Side-chain replacements in an antibody Fv against a DUF4258 domain-containing protein

This site on a DUF4258 domain-containing protein mixes acidic, basic and nonpolar side chains across helices, strands and loops. A binder must cover the nonpolar surface while accommodating nearby charges of both signs, which are costly to bury without a partner.

Target, possibly one domain of the full protein: MIVESIRLRRKIKEKIETKHSITLIEIEKVLLENNPKFRKAKDCFIGMGLWKRHLTIFFNYNAKVKEAGIITAYPSSKWQIKLYKQMK

Starting antibody Fv: VH: QVQLQESGPGLVKPSETLSLTCTVSGGSISSEYYNWGWIRQPPGKGLEWIGSIYYEDFTKYNPSLKSRVTISVDTSKNQFSLKMNSMTAADTAVYYCARERIQRNEYRVSRRSLGFQYWGQGTLVTVSS VL: QSALTQPPSVSGAPGQRVAISCTGSSANSGGSSSVHWYQQLPRTAPKLLIYGNDQRPSGVPDRFSGSQSGTSASLVITGLQPEDEADYFCQSYDYSLKARVFGTGTKVTVL

All structures are models, and every effect on binding is a prediction drawn from them. H: and L: mark the binder's heavy and light chains, numbered sequentially along each; unprefixed residues belong to the target. Each step is made on, and compared with, the baseline, the best design so far.

Step 1. H:p.Tyr55Met with H:p.Arg108Lys is computed to be unfavorable. In the baseline, H:Tyr55 of CDR-H2 rests against Ile25, while H:Arg108 of CDR-H3 forms a salt bridge with Glu67 and lies against the similarly charged Arg7. The variant cannot be placed on the target with confidence, so its contacts are unknown and neither replacement can be singled out.

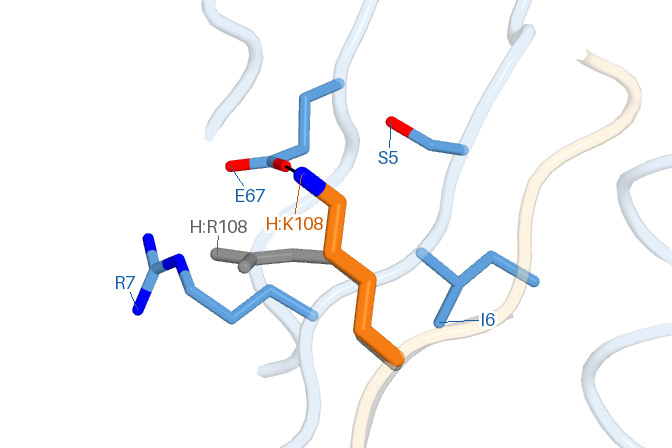
H:p.Arg108Lys near target Ser5, Ile6, Arg7 and Glu67, with the old side chain gray, the new one orange and target residues blue. Dashes in these pictures mark polar contacts in a single prediction; the description keeps to bonds found in a majority of the models.

Step 2. H:p.Asn105Thr with H:p.Arg108His gives a predicted gain, and both are carried forward. Position H:105 in CDR-H3 only grazes Leu24 with either side chain. H:His108 still packs on Arg7 and exchanges the Glu67 salt bridge for a hydrogen bond. Nearby, H:Tyr107 gains packing on Leu8, and H:Ser110 a hydrogen bond to the Glu4 backbone. A largely neutral histidine plausibly relieves repulsion from Arg7, although the replacements are not tested separately.

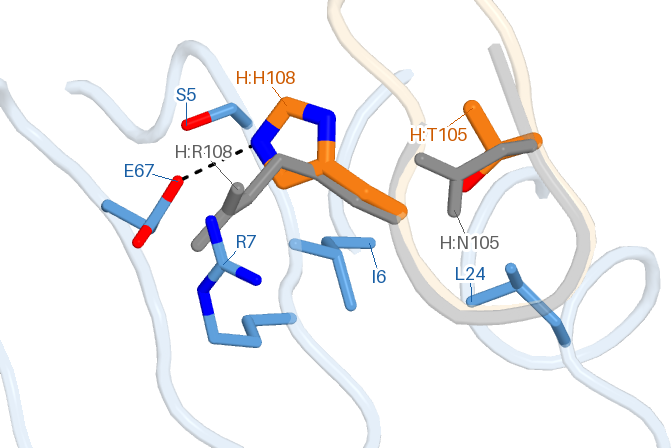
H:p.Arg108His and H:p.Asn105Thr with target Ser5, Arg7, Leu24 and Glu67.

Step 3. L:p.Ser34Asp, in CDR-L1, is inferior by the score. Neither side chain touches the target consistently. In the heavy chain, the new contacts of H:Tyr107 with Leu8 and H:Ser110 with the Glu4 backbone disappear, and H:Ser110 packs on Ser5. The added charge may act indirectly on CDR-H3, but no direct contact explains the result.

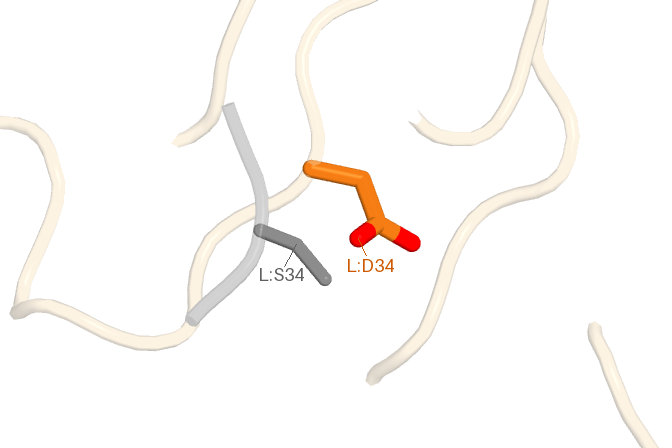
L:p.Ser34Asp, with no target residue close enough to be drawn.

Step 4. A predicted loss follows H:p.Tyr107His. The tyrosine, in CDR-H3, pairs its backbone with that of Leu8 and packs on Leu8, Arg10 and Lys13. Histidine keeps the pairing and adds a hydrogen bond to the Leu8 backbone, but packs only on Arg10. The smaller ring probably covers too little of this surface for the added bond to compensate.

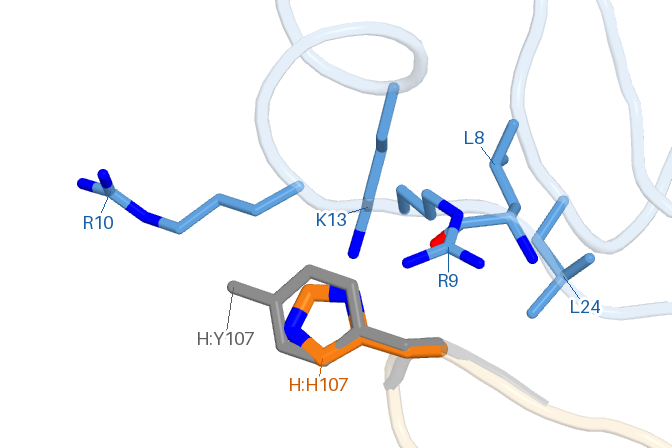
H:p.Tyr107His with target Leu8, Arg10 and Lys13.

Step 5. H:p.Arg104Met is computed to be strongly unfavorable. H:Arg104, in CDR-H3, forms a salt bridge with the helical residue Glu28, despite lying near the positive Lys29. With methionine, modeling yields no reliable arrangement of the complex. Methionine is long and flexible but uncharged, which suggests that the attraction to Glu28 matters more than any repulsion from Lys29.

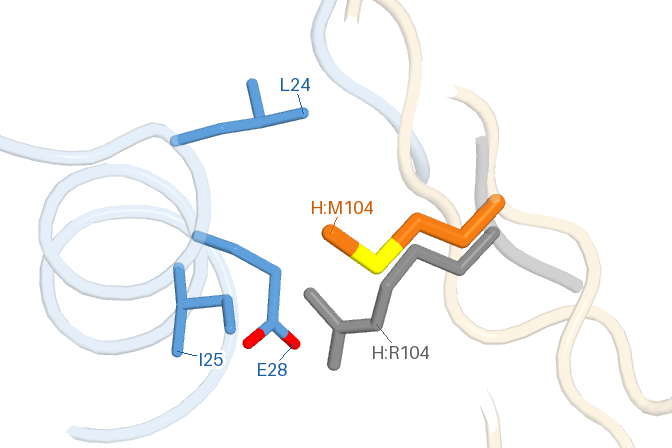
H:p.Arg104Met with target Leu24, Ile25 and Glu28.

Step 6. H:p.His108Tyr is superior by the score and enters the baseline. The hydrogen bond to Glu67 is lost, but tyrosine packs on Ser5 as well as Arg7. A broad, neutral ring can lie along a strand and against an arginine without charge repulsion. That wider coverage appears to be worth more here than the polar link to Glu67.

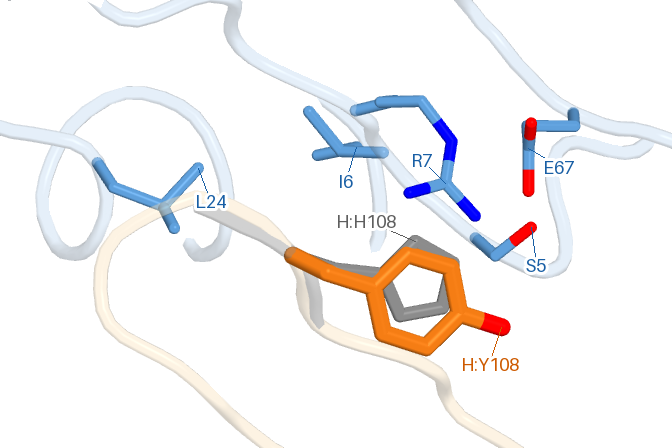
H:p.His108Tyr with target Ser5, Arg7 and Glu67.

Step 7. Together, H:p.Tyr107Thr and H:p.Arg111Tyr produce a predicted loss. H:Thr107 retains the backbone pairing and packing with Leu8 but no longer reaches Arg10 or Lys13. Further along CDR-H3, H:Tyr111 preserves the arginine's backbone pairing with Glu4, packing on Glu4 and Leu32, and hydrogen bond to the Leu32 backbone, but lacks its bond to the Val3 backbone. Both positions give up contacts, so either could be responsible.

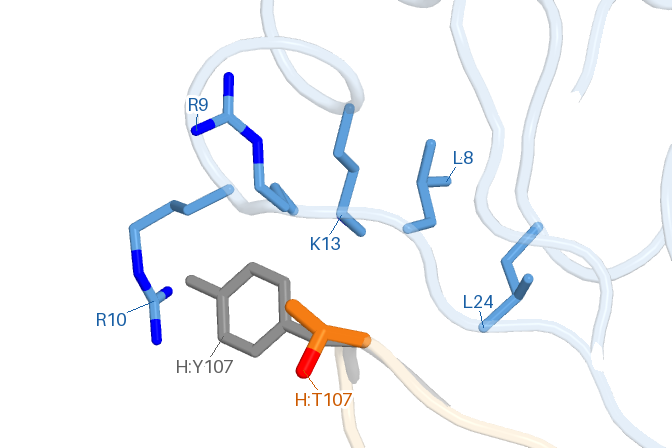
H:p.Tyr107Thr with target Leu8, Arg10 and Lys13.

Step 8. H:p.Tyr107Arg is computed to be about neutral, and the baseline keeps tyrosine. Arginine reproduces both the backbone pairing with Leu8 and the packing on Leu8, Arg10 and Lys13, even though the latter two share its charge. Set beside histidine and threonine, this suggests that the position needs reach more than aromaticity.

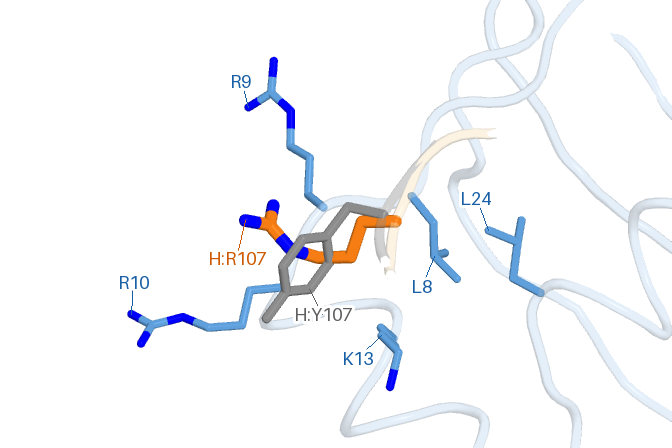
H:p.Tyr107Arg with target Leu8, Arg10 and Lys13.

Step 9. By the score, H:p.Val109Ile is inferior. The CDR-H3 valine pairs its backbone with Ile6 and packs among Ile6, Leu24 and Glu28, where strand meets helix. Isoleucine keeps the pairing but stops packing on Ile6. H:Phe58 also loses contact with Asn34, and H:Arg111 its bond to the Val3 backbone. The space seems snug enough that an extra methylene disturbs the fit beyond this position.

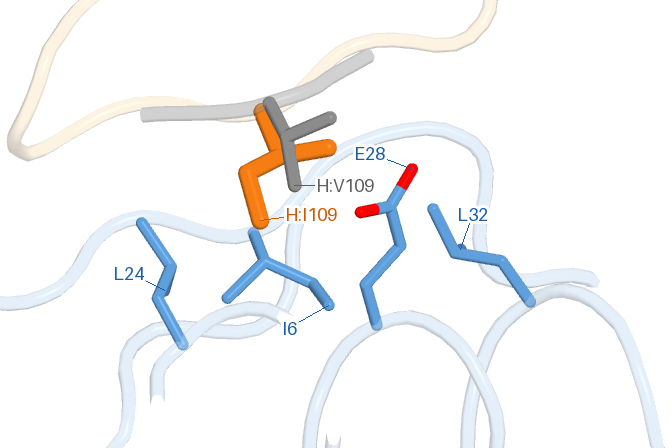
H:p.Val109Ile with target Ile6, Leu24, Glu28 and Leu32.

Step 10. H:p.Tyr108Val brings a large predicted loss. Valine still touches Arg7 but gives up Ser5, which H:Ser110 now contacts. Packing of H:Glu106 on Lys13 and of H:Tyr107 on Leu8 also disappears. A short, branched side chain apparently cannot replace the flat ring, either in covering the strand or in supporting the neighboring loop residues.

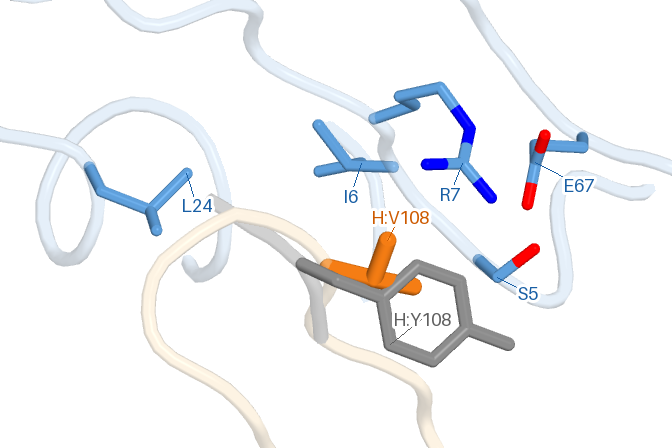
H:p.Tyr108Val with target Ser5, Ile6 and Arg7.

Step 11. With H:p.Tyr108Phe the score is essentially unchanged, and tyrosine stays. Phenylalanine packs on Ser5 and Arg7 as tyrosine does, and H:Ser110 also touches Ser5. Since the side chains differ only by a hydroxyl, the ring is probably what the site rewards.

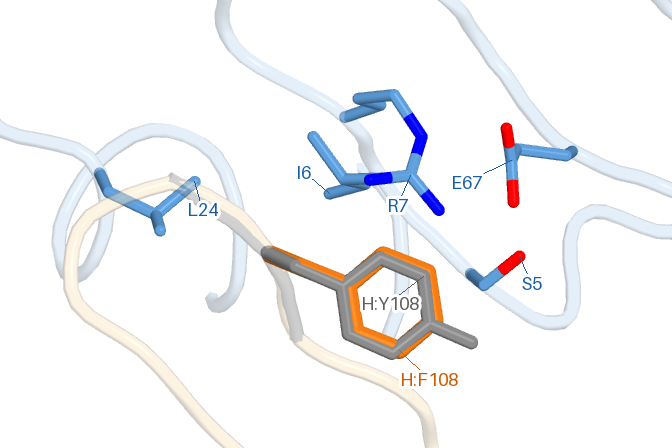
H:p.Tyr108Phe with target Ser5, Ile6 and Arg7.

Step 12. H:p.Arg104Ser is far inferior by the score. The salt bridge to Glu28 is gone, serine only brushes Arg10, and the binder shifts on the target. New salt bridges join H:Glu32 to Arg10 and H:Lys60 to Glu28, but CDR-H2 loses the bridge from H:Glu56 to Lys52 and the packing of H:Tyr55 on Ile25 and H:Phe58 on Glu33. Along with the methionine result, this implies that H:Arg104 anchors the binder's orientation.

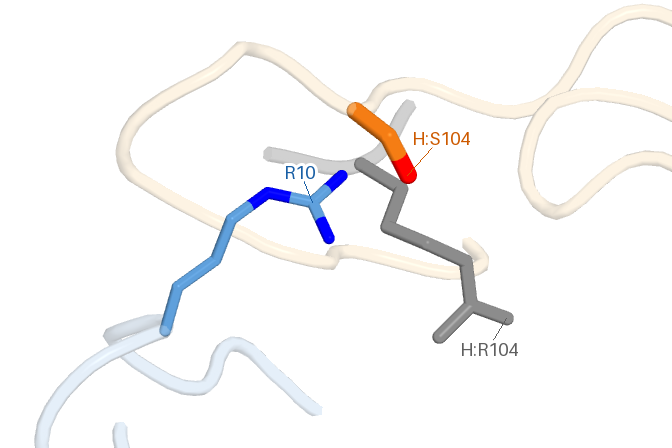
H:p.Arg104Ser with target Arg10, the old binder laid onto the new pose.

Step 13. Combining H:p.Tyr54Asn with H:p.Arg104Ser results in a large predicted loss. H:Tyr54, in CDR-H2, lightly touches Lys29 and Glu33, whereas asparagine has no stable contact. H:Ser104 again lacks the Glu28 bridge, and the binder moves, losing the same CDR-H2 contacts while H:Glu32, H:Thr105 and H:Glu106 engage Arg10. The serine replacement is strongly unfavorable alone, so little can be inferred about H:54.

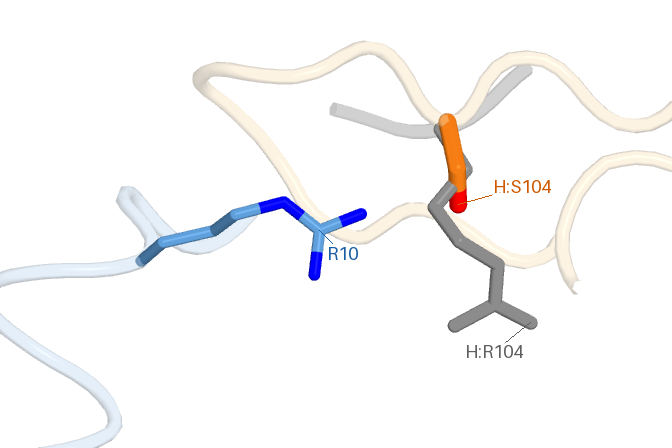
H:p.Arg104Ser with target Arg10, the old binder superposed on the new pose.

Step 14. H:p.Glu106Trp is computed to be unfavorable. The CDR-H3 glutamate both packs on Lys13 and forms a salt bridge with it. Tryptophan packs on Arg10 and Lys13 but cannot pair with their charge, and H:Tyr107 loses its packing on Leu8 and Arg10. The bulky indole probably competes with its neighbor for surface while sacrificing a useful ion pair.

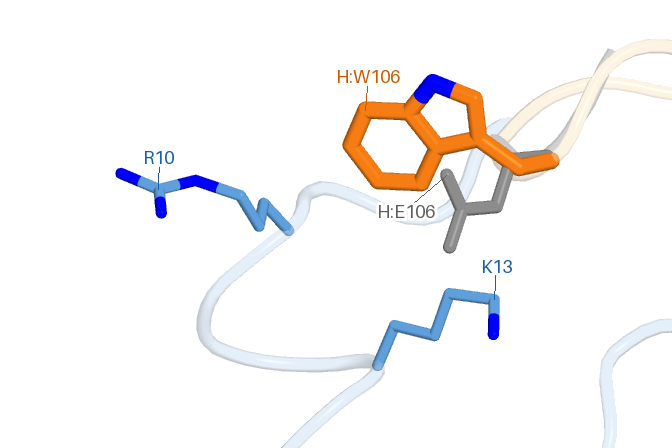
H:p.Glu106Trp with target Arg10 and Lys13.

Step 15. H:p.Ser113Thr yields a predicted gain and is retained. Neither side chain at this CDR-H3 position makes a lasting contact with the target, so the contacts do not explain the gain. Threonine's extra methyl group might restrict the loop's conformation, but that is conjecture.

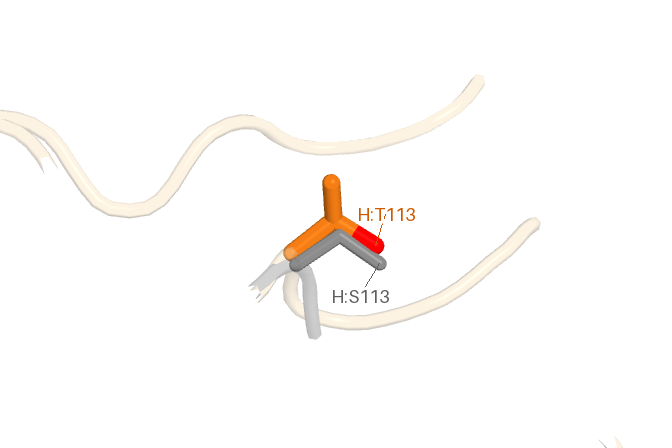
H:p.Ser113Thr, with no target residue near enough to be drawn.

The best design overall is that of step 15, which differs from the start by H:p.Asn105Thr, H:p.Arg108Tyr and H:p.Ser113Thr. It is far superior to the start by the score, and its interface is predicted with confidence.

Final design: VH: QVQLQESGPGLVKPSETLSLTCTVSGGSISSEYYNWGWIRQPPGKGLEWIGSIYYEDFTKYNPSLKSRVTISVDTSKNQFSLKMNSMTAADTAVYYCARERIQRTEYYVSRRTLGFQYWGQGTLVTVSS VL: QSALTQPPSVSGAPGQRVAISCTGSSANSGGSSSVHWYQQLPRTAPKLLIYGNDQRPSGVPDRFSGSQSGTSASLVITGLQPEDEADYFCQSYDYSLKARVFGTGTKVTVL

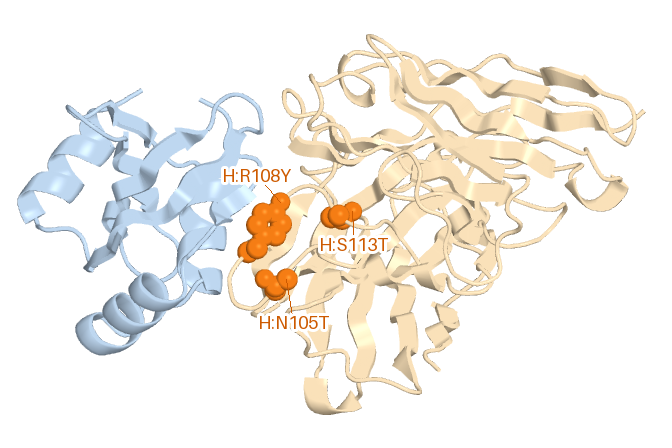
The final complex, with the target pale blue, the binder pale orange and side chains that differ from the start as orange spheres.

The predictions favor a CDR-H3 that runs along the target's N-terminal strand, with H:107, H:109 and H:111 pairing backbone to backbone with Leu8, Ile6 and Glu4. On this framework they favor a neutral aromatic ring at H:108 over Ser5 and Arg7, a far-reaching tyrosine or arginine at H:107, and a compact valine at H:109. Charge is favored where it has a partner: H:Arg104 with Glu28 above all, and H:Glu106 with Lys13. Threonine is preferred at H:113 for reasons that remain unclear.

The modeled interface also includes H:Tyr55 on Ile25, H:Glu56 with Lys52, H:Phe58 against Lys29, Glu33, Asn34 and Trp51, and H:Arg112, L:Ser32 and L:Tyr95 around Glu4, though none is tested alone. The predictions argue against removing the charge at H:104, shortening H:107 or H:108, enlarging H:109, placing a bulky ring at H:106 or introducing aspartate at L:34.